The target is the intracellular sulfur oxidation protein DsrF from Oceanospirillales.

Target sequence: MASLCILSSHTPYGSTLVRDGIETLLVAASYDLDTALVALGPGILQLLKEQAPDALPGKNTSSMLMALELYGVESVYVCQEDLHEYGLTCEDLLIETKAIARSELAGLLSSFDHVLNF

Starting nanobody, numbered sequentially along the chain: QVQLQESGGGLEQPGGSLRLSCATSGVTFRFDEIGWYRQAPGKQRELVATFLFGNVIKYADFVEGRFTISRDNAKNTVYLQMNGLRPEDTAVYYCHAEKSSSWSSETNNYWGQGTQVTVSS

Predicted starting complex, target first:
């Protein structure tokens, strides 16, 4: 079985990149691929608890993120250093995540057959 | 269902070499940690060598540079090259893997059935 990581590194504001990444992730998980989301830099903002839902383009991505476990996505990873730079902890996020050190990132990404950047 | 199958054990003389293999199979093969433990008769199971999260390698102190862990992701196989074998290396060697998800605080542990390594005195 193939594995796929969606690497989300762009802000959820002002574009549909984040939404497109989440949709790709859900489709892949629905086909029973081994899937995960990795959020870096501004991509972490998609995970914040809802504060201004009409500020995000298109469909409300919060409901899609809350469906990740149901669709079989294995894990959501966030860069610990990037969380710290935003003054955030995992408790500030909408869904359960696993904080990883930046030094672990390359090893994690290389464990997937495919990585798609959004 | 995840399965770990060890091979490569056997009888060897002191100073000799063996190469253990752990073939992994199942629906998904991405492990957080994967490596080798051993258990001698009457002793507790102990770490030998493992790939930790982020592909970081850890060796037990008793290895003293004699063993090398490696992997071939195309074959879904982890190896333990054992050189400079000593009688005290006699044990059953187990492949071990861990996997967790974001949705659970529990970590799944997977063990092979083990392969016997015997070093004659």
């Amino acid at each position: 079985m193939a594995s796929l990581c969606i690497l989300s590194s762009h802000t959820p504001y002002g574009s549909t990149l984040v939404r497109d990444g989440i949709e790709t992730l859900l489709v892949a998980a629905s086909y029973d691929l081994d899937t995960a989301l990795v959020a870096l830099g501004p991509g972490i903002l998609q995970l914040l608890k809802e504060q201004a839902p009409d500020a995000l383009p298109g469909k409300n991505t919060s409901s899609m993120l809350m469906a990740l476990e149901l669709y079989g996505v294995e894990s959501v990873y966030v860069c610990q250093e990037d969380l710290h730079e935003y003054g955030l902890t995992c408790e500030d996020l909408l869904i359960e995540t696993k904080a990883i050190a930046r030094s672990e990132l390359a090893g994690l990404l290389s464990s997937f057959d495919h990585v798609l950047n959004f | 269902q995840v399965q770990l199958q060890e091979s490569g054990g056997g009888l060897e003389q002191p100073g000799g070499s063996l190469r253990l293999s752990c073939a992994t199979s199942g629906v998904t093969f991405r492990f957080d940690e994967i490596g080798w433990y051993r258990q001698a008769p009457g002793k507790q199971r102990e770490l030998v060598a493992t790939f930790l999260f982020g592909n970081v390698i850890k060796y037990a102190d008793f290895v003293e540079g004699r063993f090398t862990i490696s992997r071939d992701n195309a074959k879904n196989t982890v190896y333990l090259q054992m050189n400079g074998l000593r009688p005290e290396d006699t044990a059953v060697y187990y492949c071990h893997a861990e996997k967790s998800s974001s949705w659970s605080s529990e970590t799944n542990n997977y063990w092979g059935q083990g392969t016997q390594v015997t070093v004659s005195s």

All structures and binding outcomes described here come from computational prediction, not from measurement.

## Mutant 1: S102R

With S102R in CDR3, predicted affinity falls sharply from that of the starting design. The binder's Ser102 lies against a target strand, hydrogen bonding with the backbone of Glu74, Ser75 and Val76. The arginine mutant has no reliable pose, probably because so long a side chain cannot fit where the backbones approach closely. The starting design remains the current lead.

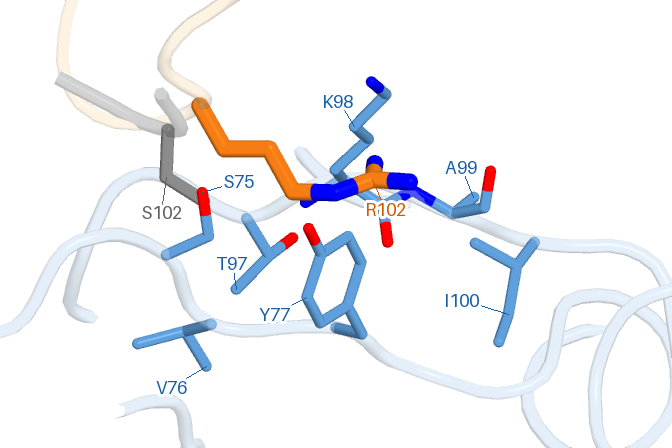
S102R laid onto the earlier pose near target Ser75, Val76 and Lys98, with the old side chain gray, the new one orange and target residues blue. Dashes in these pictures mark polar contacts in a single prediction; some don't hold up in repeat predictions, and the text doesn't count them.

## Mutant 2: D32N

The CDR1 mutant D32N is predicted to bind more weakly. The binder's Asp32 forms a salt bridge with target Lys98, whereas the neutral asparagine only grazes it. The binder's Ser102 also loses its backbone bond to Glu74, while gaining contact with Thr97. Either loss could contribute, and the change is dropped.

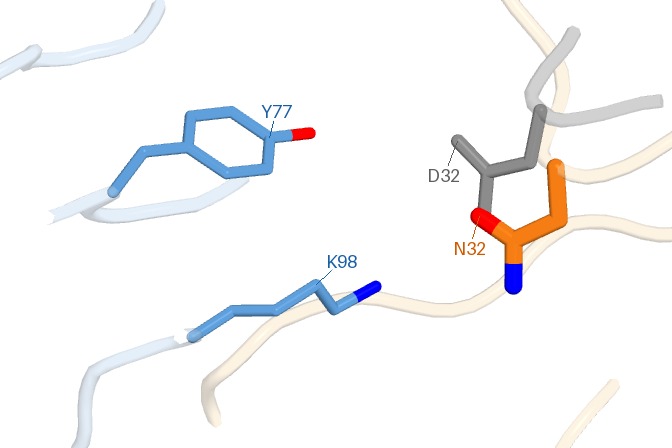
D32N beside target Tyr77 and Lys98.

## Mutant 3: F29L and F31N

Predicted affinity rises when F29L and F31N are combined in CDR1. Neither phenylalanine contacts the target consistently, nor does Leu29, but Asn31 hydrogen bonds to target Ser75 and Tyr77. In CDR2, Asn55 gains a backbone bond to target Gly107. Some contacts disappear, including the salt bridge from Asp32 to target Lys98, which therefore seems dispensable. Neither change can be credited alone, and both enter the current lead.

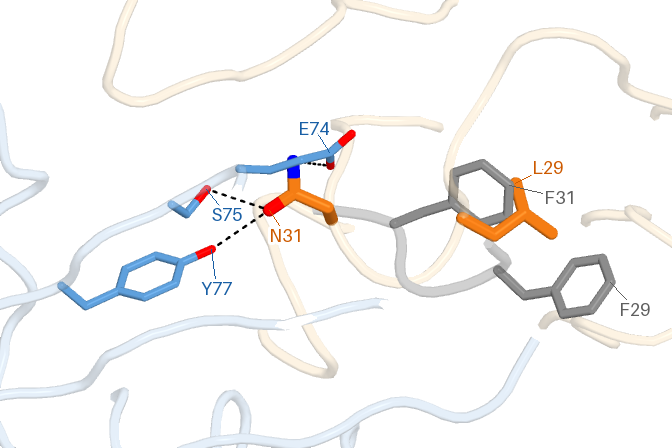
F31N and F29L, with target Glu74, Ser75 and Tyr77.

## Mutant 4: T28S and S104H

Adding T28S in CDR1 and S104H in CDR3 gives a mutant predicted to bind more tightly. Binder residue 28 only brushes target Asp34, before and after. His104 just reaches target Glu69, where serine had no lasting contact, and Ser102 loses its packing against target Glu96. These contacts do not explain the gain. This mutant becomes the current lead.

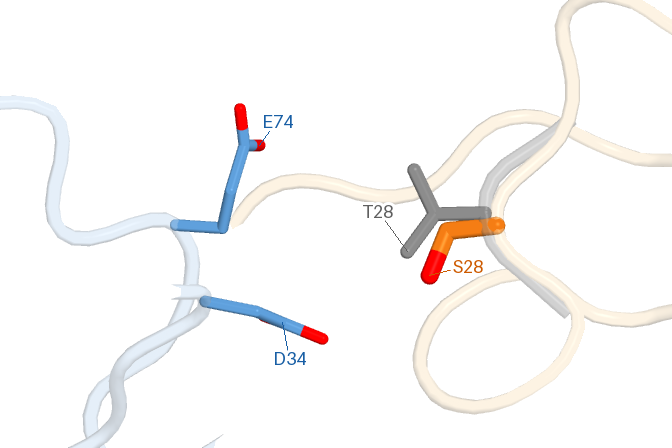
T28S near target Asp34 and Glu74.

## Mutant 5: G54S and S102R

Pairing G54S in CDR2 with S102R makes predicted affinity fall steeply. The binder's Gly54 lightly touches Gly107 and Ser111 on a target helix, while Ser102 bonds to the target backbone at Glu74 and Val76. No dependable pose emerges for the mutant. Arg102 was already damaging alone, so little can be learned about Ser54. Neither is kept.

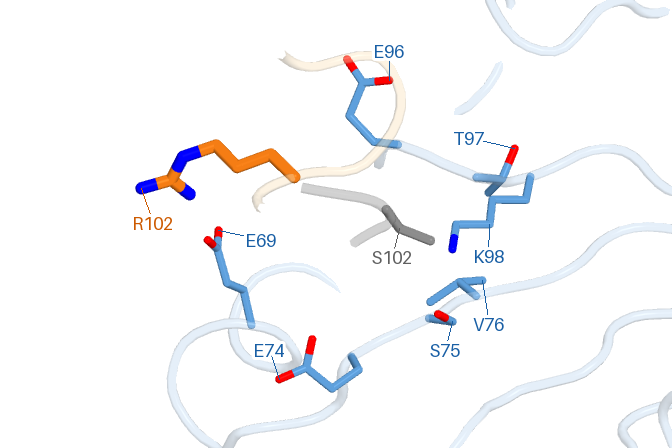
S102R laid onto the earlier pose, among target Glu74, Ser75, Val76 and Lys98.

## Mutant 6: N31F and F53H

The combination of N31F and F53H is predicted to bind much more weakly. The binder's Phe53, in CDR2, rests against target Ile100, Glu104 and Leu108, which the smaller, more polar histidine only skims. Phe31 finds no stable contact to replace the hydrogen bonds of Asn31, and Asn55 loses its hold on the target helix. The salt bridge from Asp32 to target Lys98 returns, apparently without compensating. The current lead stands.

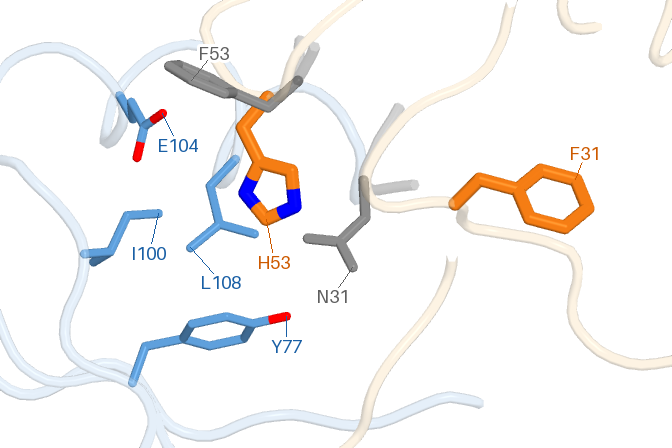
F53H and N31F, with the old binder laid onto the new pose, near target Tyr77, Ile100, Glu104 and Leu108.

## Mutant 7: S101R

S101R, in CDR3, causes a large fall in predicted affinity. The binder's Ser101 makes only glancing contact with target Glu74 and Lys98, and arginine does no more than graze Glu96. Its neighbors suffer: Ser100 loses its hydrogen bond to target Lys98, and Ser102 its bonds to Glu74 and Val76. The bulky side chain seems to displace the loop despite the acidic residues nearby. Ser101 stays.

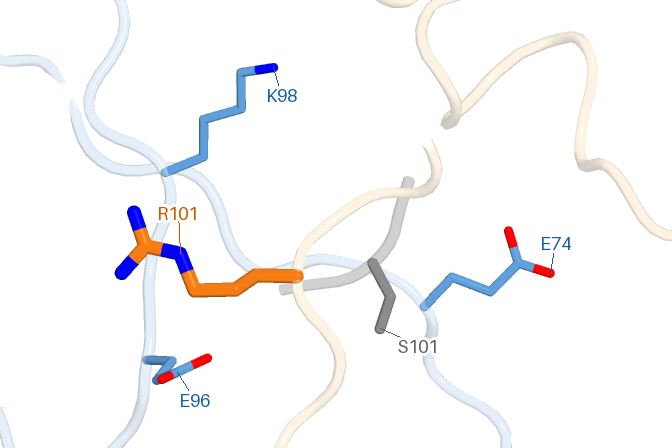
S101R with target Glu74, Glu96 and Lys98.

## Mutant 8: S100L and S101R

With S100L and S101R together, the nanobody is predicted to bind far more weakly. Leucine has no hydroxyl to stand in for that of the binder's Ser100, which hydrogen bonds to target Lys98, and the mutant cannot be placed with confidence. Since Arg101 is harmful alone, the leucine's share is unknown. Both changes are discarded.

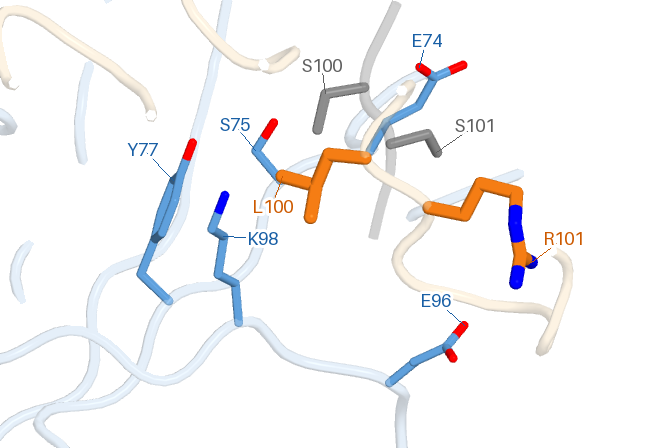
S100L and S101R near target Glu74, Ser75, Glu96 and Lys98.

## Mutant 9: N55Q

Predicted affinity drops sharply with N55Q. The binder's Asn55 fits against the target helix, making a backbone bond to Gly107, hydrogen bonding to Ser110 and packing against Ser111. Glutamine offers the same amide one carbon farther out, yet leaves no credible pose. This suggests that length or local backbone shape matters as much as polarity here. Asn55 is retained.

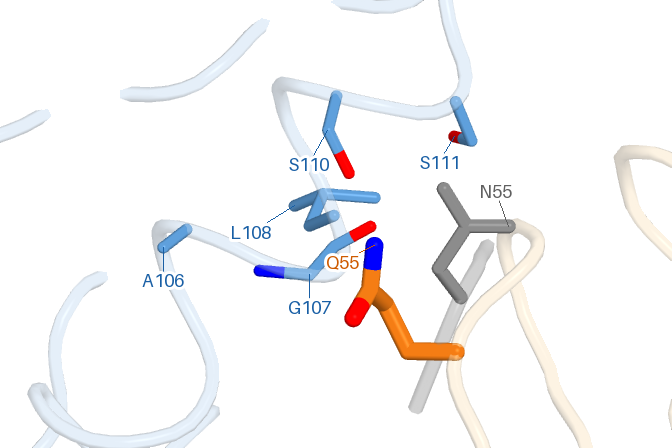
N55Q laid onto the earlier pose, beside target Gly107, Ser110 and Ser111.

## Mutant 10: R30A and G54P

The mutant carrying R30A and G54P is predicted to bind much more weakly. In CDR1, Arg30 forms a salt bridge with target Asp34 and lies against Ser111 and Phe112. Alanine lacks both the charge and the reach, while proline at binder position 54 restricts a backbone that glycine leaves flexible. Either could account for the absence of a reliable pose, and neither is adopted.

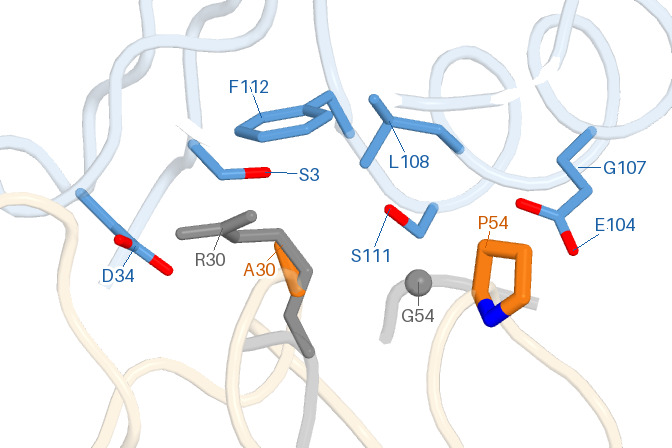
R30A and G54P, with target Asp34, Gly107, Ser111 and Phe112.

## Mutant 11: S100P and W103F

Combining S100P and W103F in CDR3 lowers predicted affinity greatly. The binder's Trp103 packs against target Leu68, Glu69, Val73, Val76 and Ile95, and hydrogen bonds to the Val73 backbone. Phenylalanine, smaller and lacking the ring NH, engages only Glu69. Pro100 loses the bond to target Lys98, and Ser102 its bonds to the target backbone. Both changes plausibly unseat the loop, and the current lead is unchanged.

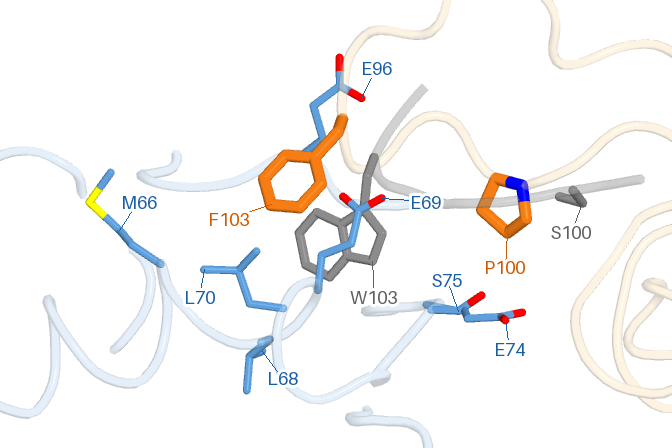
W103F and S100P near target Leu68, Glu69, Glu74 and Ser75.

## Mutant 12: F53E and N55G

Predicted affinity falls a long way with F53E and N55G in CDR2. Glutamate brings a negative charge to the largely hydrophobic target patch of Ile100 and Leu108, close to the acidic Glu104. Glycine removes the side chain that Asn55 sets against the target helix. The mutant has no trustworthy pose, and the two effects cannot be separated. It is set aside.

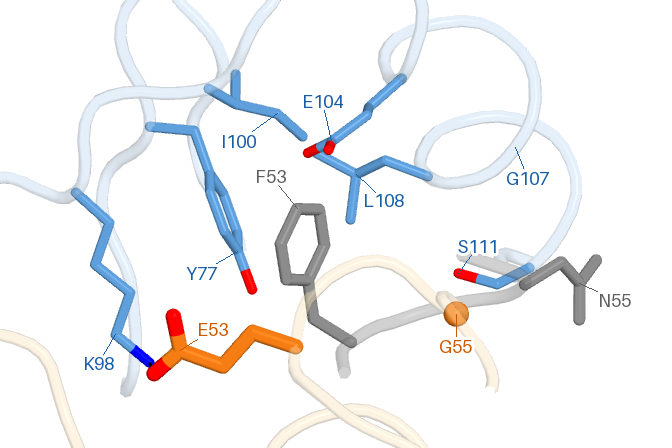
F53E and N55G, with target Ile100, Glu104, Gly107 and Leu108.

## Mutant 13: W103H

W103H alone is predicted to bind far more weakly. Histidine retains a ring NH but keeps no consistent target contact, and the binder's Ser100 and Ser102 lose their hydrogen bonds to target Lys98, Glu74 and Val76. Tryptophan's broad nonpolar surface, lying against target Leu68, Val76 and Ile95, therefore appears to anchor the whole loop. Trp103 stays.

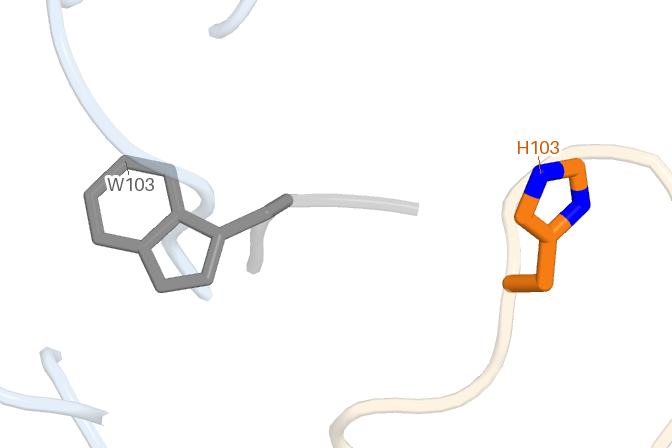
W103H, with the old binder laid onto the new pose and no target residue close enough to be drawn.

## Mutant 14: V56L and S102N

When V56L and S102N are introduced, predicted affinity falls markedly. The binder's Val56, in CDR2, packs against Glu104 and Gly107 on the target helix, while Ser102 sits against the target strand. Both replacements are larger, and the mutant finds no convincing pose. Crowding at either site is a possible cause, and neither change is carried forward.

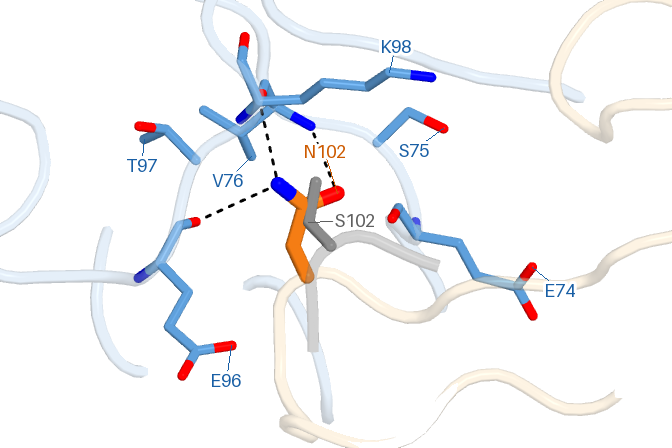
S102N among target Glu74, Ser75, Val76 and Lys98.

## Mutant 15: N31F

N31F on its own is predicted to bind much more tightly. The binder gives up the hydrogen bonds from Asn31 to target Ser75 and Tyr77, and the phenyl ring instead packs against Asp34, Ala36, Glu74, Ser75 and Phe112. Burying this surface is probably worth more than the polar contacts. The binder's Arg30 gains contacts with target Ser3 and the Ser111 backbone, although Ser102 loses its backbone bond to Glu74. This mutant becomes the current lead.

Phe31 had no lasting contact in the starting design, so its fit seems to depend on the changes made since. Mutant 6 differs from this one only by F53H, which points to the histidine as the cause of that mutant's predicted weakness.

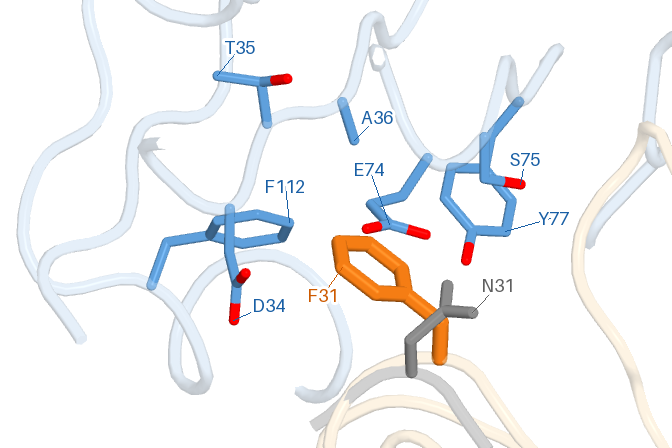
N31F with target Asp34, Ala36, Glu74, Ser75 and Phe112.

## Mutant 16: R30F and S102T

Predicted affinity drops steeply with R30F and S102T. Phenylalanine cannot reproduce the salt bridge from the binder's Arg30 to target Asp34, or its hydrogen bonds to Ser3 and Ser111. Threonine adds a methyl group where Ser102 now fits against target Val76, Thr97 and Lys98. With no reliable pose, the loss cannot be assigned to either change, and both are dropped.

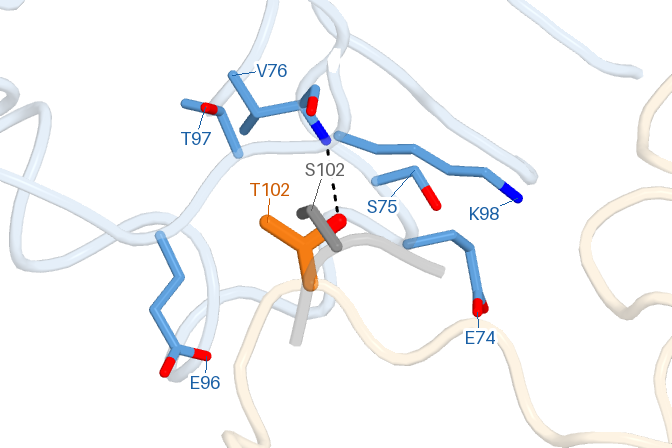
S102T near target Val76, Glu96, Thr97 and Lys98.

## Mutant 17: S100Y and S102T

Together, S100Y and S102T are predicted to make the nanobody bind much more weakly. The binder's Tyr100 packs against target Lys98 instead of hydrogen bonding to it, and makes a backbone bond to Ser75. Thr102 keeps the bond to target Val76 and gains one to Glu74, but loses that to Glu96. The binder's Phe31 also slips off Ala36 and Ser75, suggesting that added bulk in CDR3 disturbs CDR1. The current lead is kept.

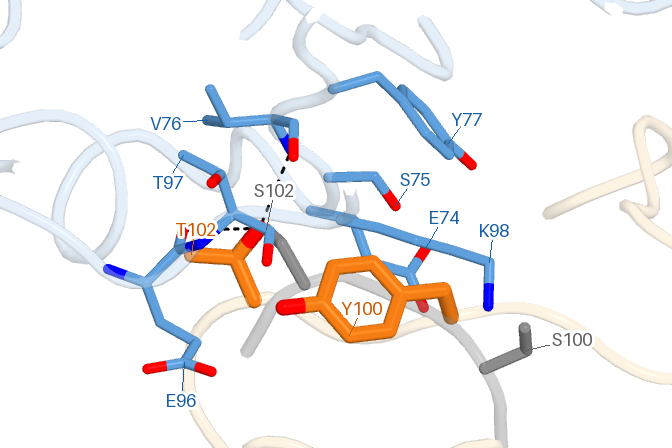
S102T and S100Y, with target Glu74, Ser75, Val76 and Lys98.

## Mutant 18: F31H and N55Q

F31H with N55Q brings a large fall in predicted affinity. Histidine puts a more polar ring where the binder's Phe31 packs against target Ala36 and Phe112, and glutamine lengthens the side chain facing the target helix. The pose is again uncertain. N55Q was damaging alone in an earlier lead, so the histidine cannot be judged separately. Neither is kept.

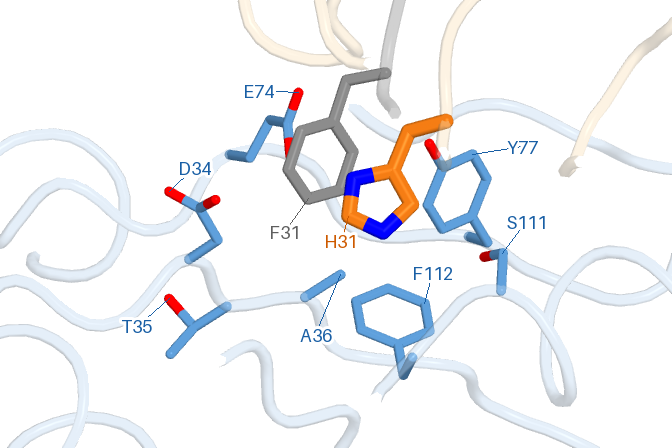
F31H near target Asp34, Ala36, Glu74 and Phe112.

## The final design

Mutant 15 is the best design overall, with a confidently modelled interface and much higher predicted affinity than the start. It carries T28S, F29L and S104H, with position 31 restored to phenylalanine.

Final sequence: QVQLQESGGGLEQPGGSLRLSCATSGVSLRFDEIGWYRQAPGKQRELVATFLFGNVIKYADFVEGRFTISRDNAKNTVYLQMNGLRPEDTAVYYCHAEKSSSWHSETNNYWGQGTQVTVSS

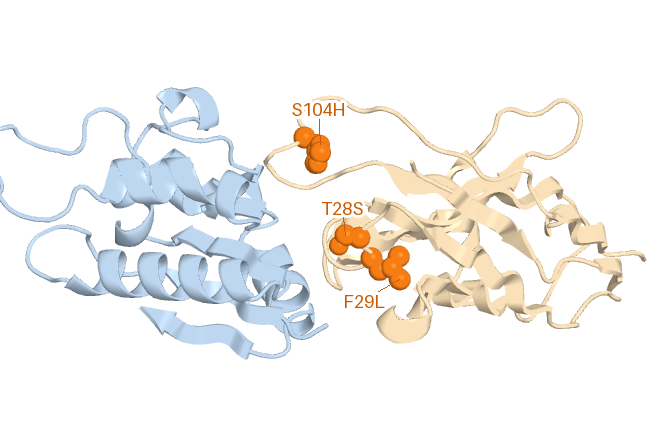
The whole final complex, with the target pale blue, the binder pale orange and side chains that differ from the start as orange spheres.

The predictions favor a binder that engages DsrF with all three loops. In CDR1, they favor the long, positively charged Arg30 at target Asp34, and the hydrophobic ring of Phe31 against Ala36 and Phe112. In CDR2, they favor Phe53 on target Ile100 and Leu108, with the compact Asn55 and Val56 against the helix around Gly107. In CDR3, they favor small serines at positions 100 to 102, hydrogen bonding to target Lys98 and the backbone around Val76, followed by Trp103 against Leu68, Val76 and Ile95.

The clearest changes to avoid are arginine at binder position 101 or 102, glutamine at 55, and histidine at 53 or 103. Replacements at 30, 54, 56 and 100 also fare poorly, though only tested alongside other changes. Overall, the predictions favor large nonpolar rings on the target's hydrophobic patches and short polar side chains where the two backbones come close.